A single phenylalanine is the only aromatic residue in this binding site on Protein GlcG from Arthrobacter. Around it lies a mostly helical surface, rich in alanine, serine and threonine, with larger aliphatic side chains and a pair of glutamates. The binder is a 64-residue minibinder. All structures and binding outcomes here come from computation, and none has been measured.

Target sequence: MYERPTLSHEAASGIMQAVLGSTHHQNGAPAGVACAIVGSLGELIAFGAQDGCGALPRKLASRKAYTSLILRRTTTEVKAAVDAGQIDMDRLNDPELAPMPGGAPLLVDGVIVGAIGISGLPPADDAAIAEEAAAAFNVTTTGSAASQTMQ

Starting binder: MDEVKKLGKEIVKEHPGLSERAKKFLADMLAFISVLFKFVKPSEREKRLKRIKKKLLKKLKKYN

Co-folded model of the target and the binder:
């Protein structure tokens, strides 16, 4: 057994609330986005969805997060690799994978501690939200936002 | 919390030529950072804000 940084429930919930609180149409209505945060083992830590979010985006948000975690890159990059024939999704044979933009890994000091998944908007918008939230997490944290043994 | 808001105002004031795309990126980043900054120890916040500012300015170059 070895110790590694982990993503705390509080940090995951904070990221999710920031996404869900800030994502609106120009008229102020909720965009209908789902947000999922998974930890380093792929476990769902936090999930939320705005009013009006359909059933499919709710399922896809967690799958995008999982995909980003497992393949260690944004799902925009995963999709590009699949399109280029560099990743064969059929050989991976994992029905939980969704190689669709909107997933991004969460890092502490270069170590992946989890991932975020966003679904419910056009793919580029899902990706922008996920990647901006992840970038903010990555620039802010130095082990203090991740769950440590003492948390 | 107010420290992250002050940082945002400082960046905009110091860089009046930022594009609308860059300003939107900055605003979105600061909203997320404000939430996450609560997990930074109070004694480390000043130092961390300086590092965050440096990293944000580096990222803003790509959006301008």
């Amino acid at each position: 057994m070895y110790e590694r940084p982990t993503l705390s429930h509080e940090a995951a919930s904070g990221i999710m609330q920031a996404v869900l609180g800030s994502t609106h149409h120009q008229n102020g209505a909720p965009a209908g986005v789902a947000c999922a945060i998974v930890g380093s083992l792929g476990e769902l830590i936090a999930f939320g969805a705005q009013d009006g979010c359909g059933a499919l985006p709710r399922k896809l948000a967690s799958r995008k997060a999982y995909t980003s975690l497992i393949l260690r890159r944004t799902t925009t990059e995963v999709k590009a690799a699949v399109d280029a024939g560099q990743i064969d999704m059929d050989r991976l044979n994992d029905p939980e994978l969704a190689p669709m933009p909107g997933g991004a890994p969460l890092l502490v000091d270069g170590v992946i501690v989890g991932a975020i998944g966003i679904s419910g908007l056009p793919p580029a918008d899902d990706a922008a939200i996920a990647e901006e939230a992840a970038a903010a997490f990555n620039v802010t944290t130095t082990g203090s936002a991740a769950s440590q043994t003492m948390q | 919390m107010d420290e992250v808001k002050k940082l945002g105002k400082e960046i905009v004031k110091e860089h009046p030529g930022l594009s609308e795309r860059a300003k939107k990126f900055l605003a979105d980043m600061l909203a997320f950072i404000s939430v996450l900054f609560k997990f930074v120890k109070p004694s480390e916040r000043e130092k961390r804000l300086k590092r965050i500012k440096k990293k944000l300015l580096k990222k803003l170059k790509k959006y301008n």

At the start, the binder's second helix lays M29, F32, I33, V35, L36 and F39 across the target, with L36 touching that phenylalanine, F137. Its third helix brings R48, I52 and K55 to the target's stretch from V139 to T142. Each round alters the incumbent, the best design so far, and is judged against it.

## Round 1: Position 55

What does K55Q do in the binder's third helix?

Result: Predicted binding is improved, and Q55 is carried forward. Glutamine packs against the target's V139 as lysine did, while binder R51 gains contact with target T142 and binder I52 with V139. A neutral side chain may sit more comfortably beside that nonpolar valine.

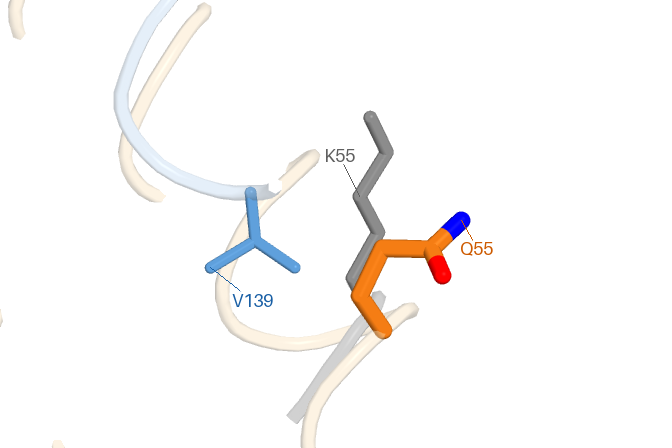
K55Q beside target V139, with the old side chain in gray, the new one in orange and target residues in blue. Throughout, dashed lines are the polar contacts of just the one model drawn; a bond that most other predictions lack is treated as absent in the text.

## Round 2: Positions 32 and 40

How does the binder fare with F32L and V40N together?

Result: The pair brings a predicted loss, with no reliable placement on the target. In the incumbent, F32 covers target A18, V19, E132, A133 and A136, while V40, in a loop, only grazes target T140. Either the altered nonpolar shape or the newly polar loop residue could be responsible.

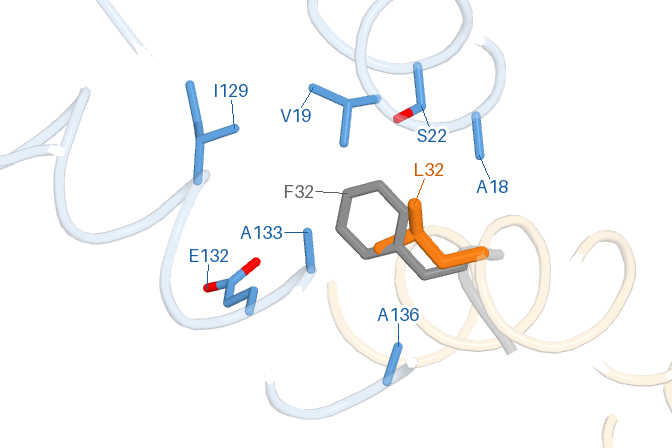
F32L among target A18, V19, E132, A133 and A136.

## Round 3: Positions 29 and 36

What follows from M29V and L36M, both in the second helix?

Result: Predicted binding is sharply reduced, and the model cannot settle on a pose. M29 had rested on target E132, A135 and A136, and L36 on target I15, A136, F137 and T140. Both replacements remain hydrophobic, so shape seems to matter as well, though we cannot say at which position.

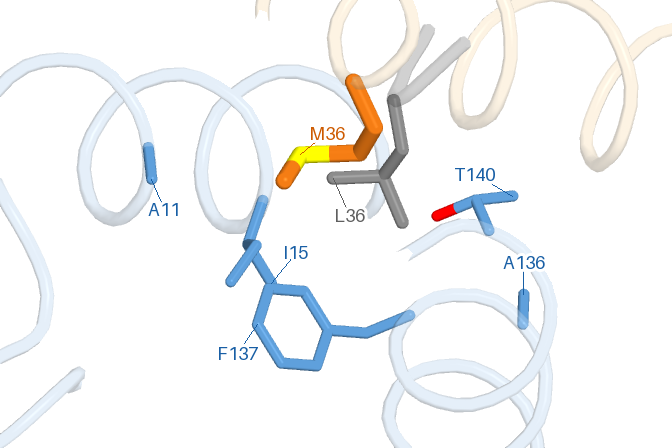
L36M near target I15, A136, F137 and T140.

## Round 4: Position 33

What happens when I33E puts a carboxylate in the second helix?

Result: There is a large predicted loss, and no convincing complex emerges. I33 packs against the target's A136 and V139. Neither side chain can pair with a charge, so glutamate would probably give up its surrounding water for little in return.

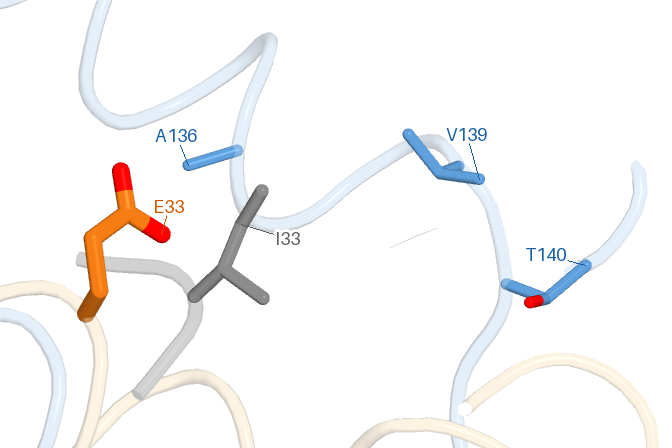
I33E facing target A136, V139 and T140.

## Round 5: Position 48

What is the effect of R48M in the third helix?

Result: Predicted binding is reduced, and the binder's position becomes uncertain. R48 hydrogen-bonds to the backbone of target T140 and to T142, and packs against both. Methionine is also long and flexible but has no hydrogen-bond donor in its side chain, which suggests that arginine's polar tip matters.

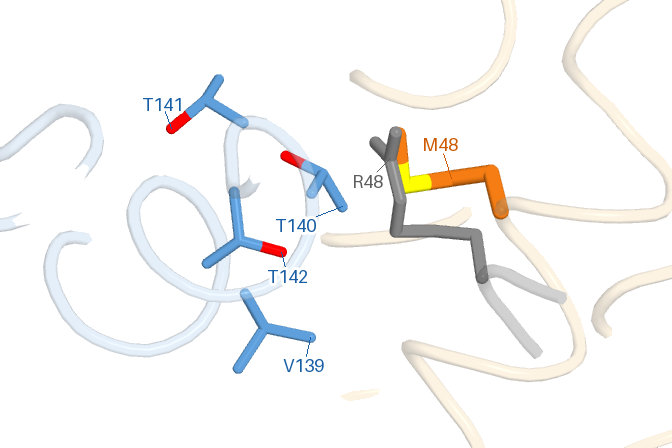
R48M beside the target stretch from V139 to T142.

## Round 6: Positions 24, 41, 48 and 59

Where do K24Y, K41W, R48V and K59E take the design?

Result: They lead to a large predicted loss, without a dependable pose. Binder K24 and K41 had no lasting target contact, and K59 only brushed target A135 and V139. R48V is the natural suspect, since valine cannot reproduce arginine's reach or hydrogen bonds, but the other substitutions may contribute.

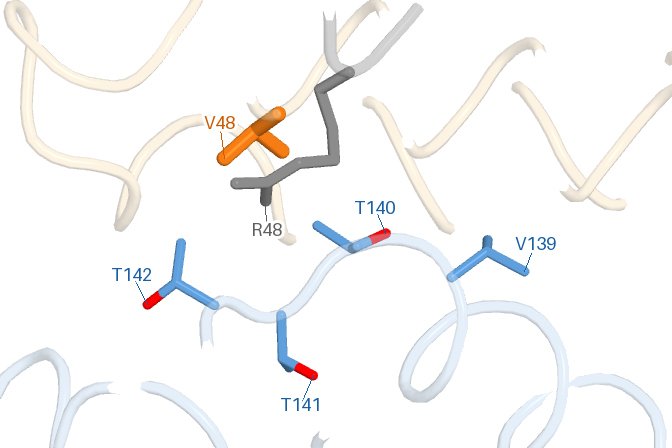
R48V next to target T140, T141 and T142.

## Round 7: Position 51

What comes of reversing a third-helix charge with R51E?

Result: Predicted binding is essentially unchanged, so the incumbent stays. R51 leans on the target's T142, whereas glutamate makes no persistent contact. That bit of packing appears dispensable, a reminder that touching the target need not mean contributing much.

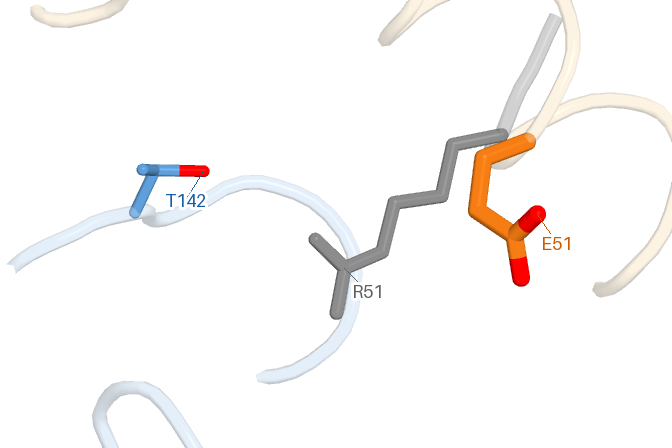
R51E near target T142.

## Round 8: Positions 41 and 48

How do the asparagines of K41N and R48N perform?

Result: The outcome is a predicted loss. N41, in a loop, brushes target S144 where lysine had no regular contact. N48 only skims target V139, T140 and T142, and arginine's hydrogen bonds are gone. Asparagine can donate such bonds but is probably too short here, although its effect is not separated from that of K41N.

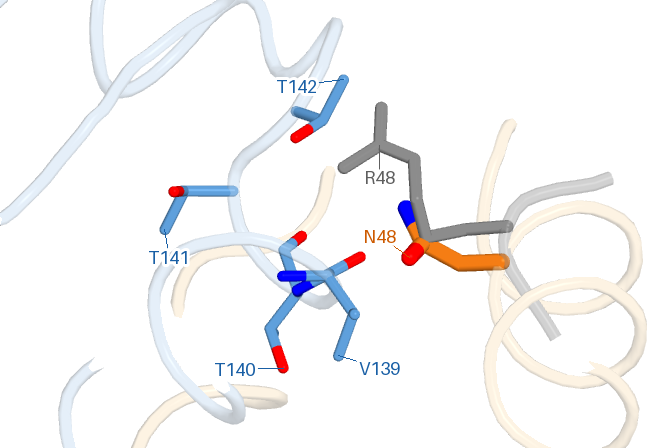
R48N alongside target V139, T140 and T142.

## Round 9: Positions 28 and 36

What do D28M and L36H do to the second helix's grip?

Result: Predicted binding is greatly reduced, and no trustworthy arrangement is found. D28M removes a negative charge close to the target's E132, which in principle relieves repulsion. L36H puts a rigid, polar ring where leucine met target I15 and F137. Histidine is thus the likelier cause, though that is an inference.

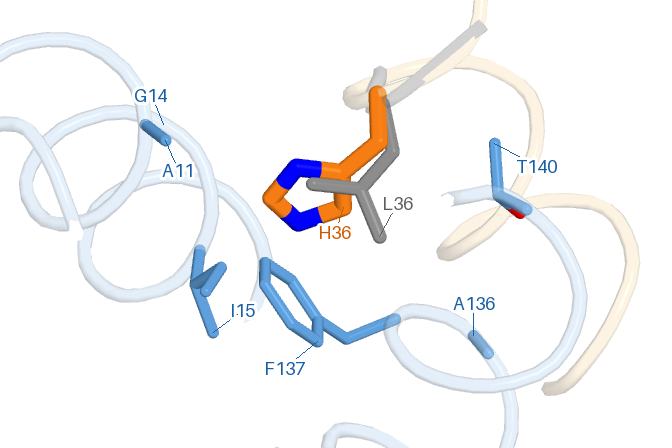
L36H, with the variant laid onto the earlier design's pose, near target I15, A136, F137 and T140.

## Round 10: Position 28

What does D28R do on its own?

Result: It gives a predicted gain and joins the incumbent. Aspartate placed a like charge near the target's E132, while arginine forms a salt bridge with it. Exchanging repulsion for attraction is the simplest explanation.

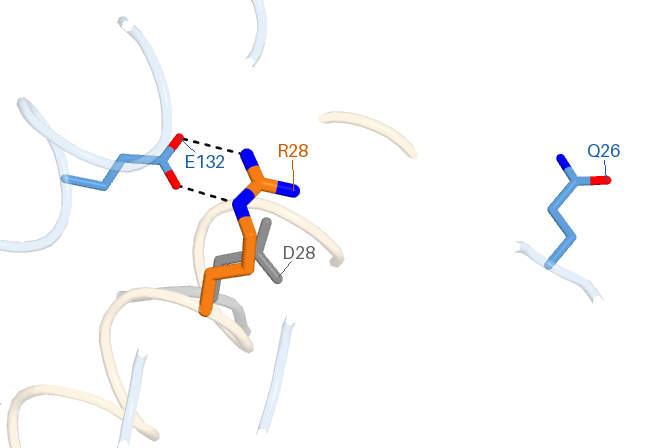
D28R with target E132 and Q26.

## Round 11: Positions 29, 36, 51 and 57

What is the combined effect of M29L, L36V, R51S and L57I?

Result: Predicted binding is improved, and all four are kept. L29 holds on to target E132 and A136 but lets go of A135. The smaller V36 leaves A136 yet still packs against target I15, F137 and T140. S51 hydrogen-bonds to the backbone of target T142, a residue that R51 had both touched and hydrogen-bonded in the incumbent. Position 57 has no stable target contact before or after.

Elsewhere, binder Q55 gains a hydrogen bond to the backbone of target V139, and binder K59 packs against that valine. Compact side chains may let the helices settle more snugly, but no single substitution can take the credit.

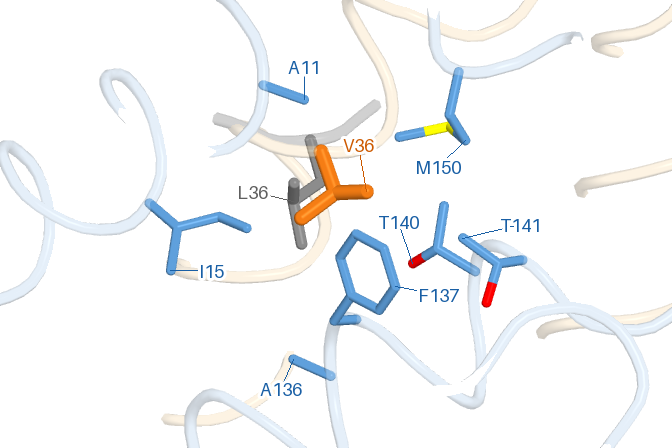
L36V among target I15, A136, F137 and T140.

## Round 12: Position 48

How does the new incumbent respond to R48E?

Result: A large predicted loss follows, and the binder has no well-defined pose. R48 had been hydrogen-bonding to the backbone of target T140, presumably at its carbonyl oxygen. Glutamate cannot donate that bond and would bring negative charge toward the oxygen.

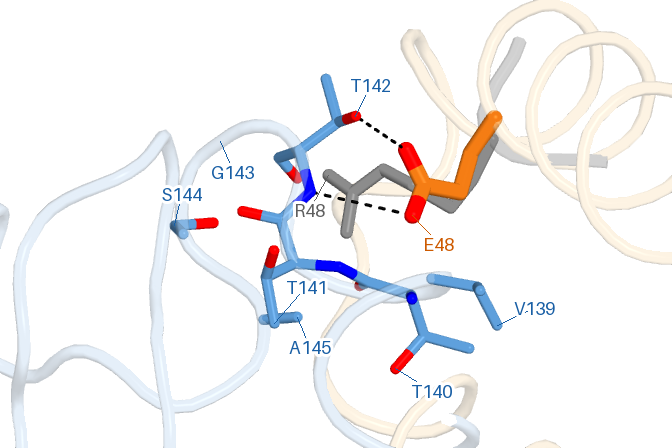
R48E beside the target stretch from V139 to A145.

## Round 13: Positions 32 and 47

What happens with F32V and K47E?

Result: Predicted binding is greatly improved, and both substitutions pass into the incumbent. V32 keeps target A133 and A136 but gives up A18 and V19. Position 47, in the third helix, has no sustained target contact as either residue. Binder R48 regains packing on target T142, while Q55 loses its hydrogen bond to target V139 and K59 its contact there.

These contacts do not account for so large a gain. Valine may fit the alanine surface better than a bulky ring, or E47 may act through charge or helix stability.

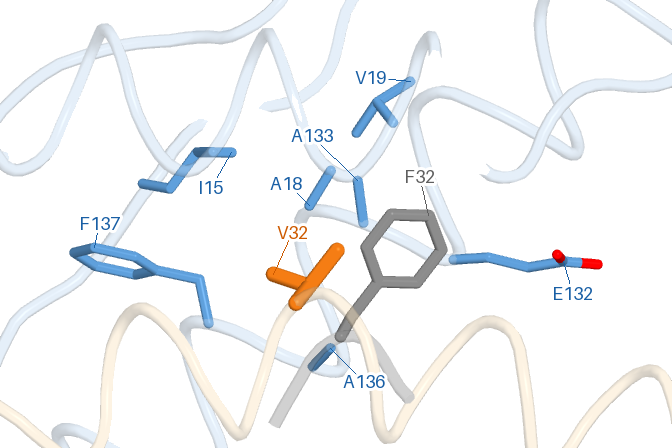
F32V near target A18, V19, A133 and A136.

## Round 14: Positions 28, 29, 32 and 48

What do R28K, L29M, V32L and R48E add up to?

Result: The sum is a large predicted loss. K28 keeps the salt bridge to target E132, M29 trades E132 for target A135, and L32 extends to target A18. E48 hydrogen-bonds to target T142, including its backbone, but loses T140. Binder F37 also comes off T140, while Q55 recovers its hydrogen bond to target V139.

New hydrogen bonds evidently do not guarantee a predicted gain. R48E is the leading suspect, given its effect alone in round 12.

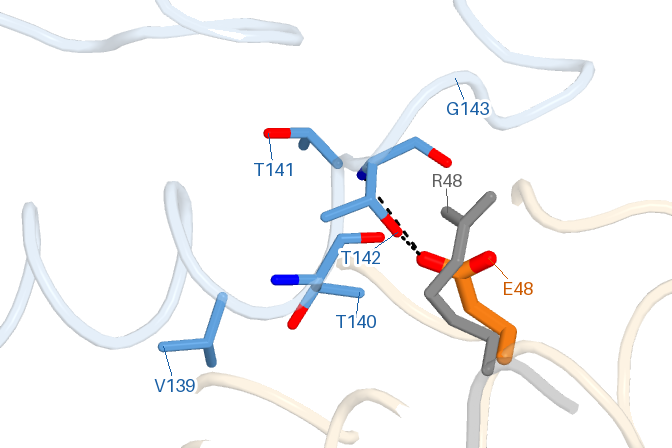
R48E with target V139, T140, T141 and T142.

## Round 15: Position 39

What does F39E do late in the second helix?

Result: Predicted binding is about the same, and the incumbent keeps F39. The ring packs against target E10 and A11, whereas glutamate hydrogen-bonds to target S8. Binder V32 also picks up target I15 as binder V35 loses it. This edge of the site is probably exposed enough to accept either chemistry.

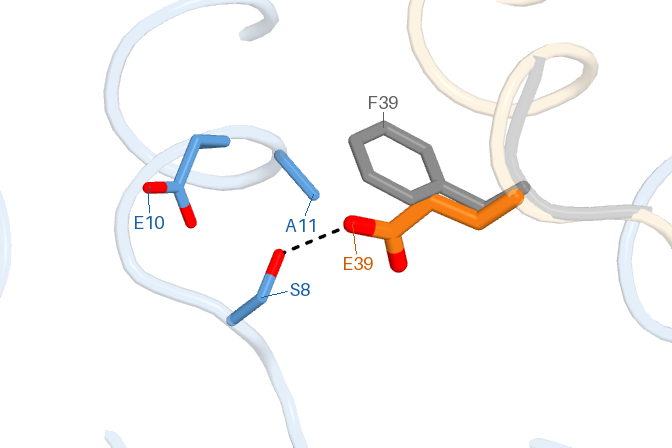
F39E near target S8, E10 and A11.

## Round 16: Positions 36 and 55

How does the design fare with V36D and Q55E?

Result: Predicted binding is steeply reduced, and no credible pose remains. V36 had packed against target I15, F137 and T140, and Q55 against target V139. Both substitutions put negative charge by nonpolar side chains. Burying aspartate at 36 is plausibly the costlier, but neither is tested alone.

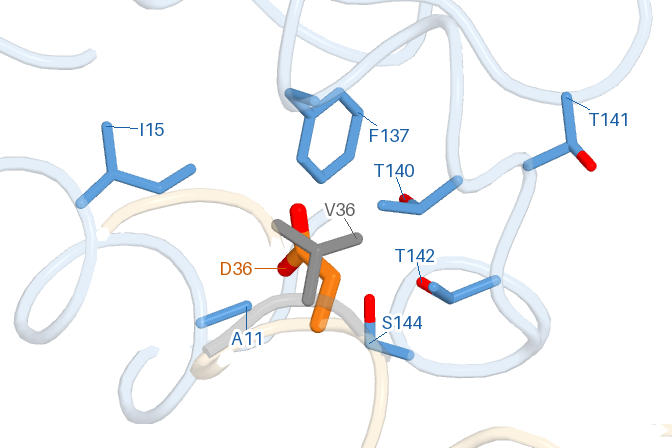
V36D facing target I15, F137 and T140.

## What this target wants

The best design overall comes from round 13 and carries D28R, M29L, F32V, L36V, K47E, R51S, K55Q and L57I. Its predicted binding is greatly improved over the start, and its interface is modelled with confidence.

Final binder: MDEVKKLGKEIVKEHPGLSERAKKFLARLLAVISVVFKFVKPSEREERLKSIKKQLIKKLKKYN

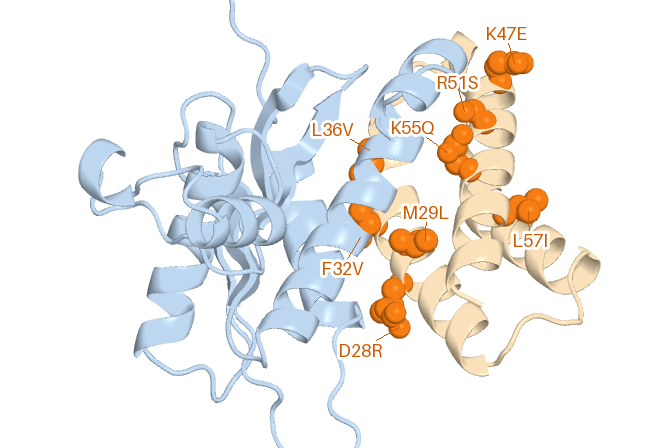
The whole final complex, with the target in pale blue, the binder in pale orange and side chains that differ from the start as orange spheres.

The predictions favor an aliphatic core on the binder's second helix: L29, V32 and I33 around target A136, V35 on target G14 and I15, and V36 against target I15, F137 and T140. Compact valines at 32 and 36 belong to the best design, though each arrives with other substitutions. Binder F25 adds packing on target E132, and binder F37 and I52 on target T140.

Around that core, the predictions favor arginine at 28 to pair with target E132, neutral glutamine at 55 beside target V139, and arginine at 48 to reach the backbone of target T140. Positions 39 and 51 are more forgiving, each tolerating glutamate.

The predictions argue against aspartate at 28, glutamate at 33 and every tested replacement of R48. Less certainly, because they appear only in combinations, they also disfavor leucine at 32 and methionine, histidine or aspartate at 36.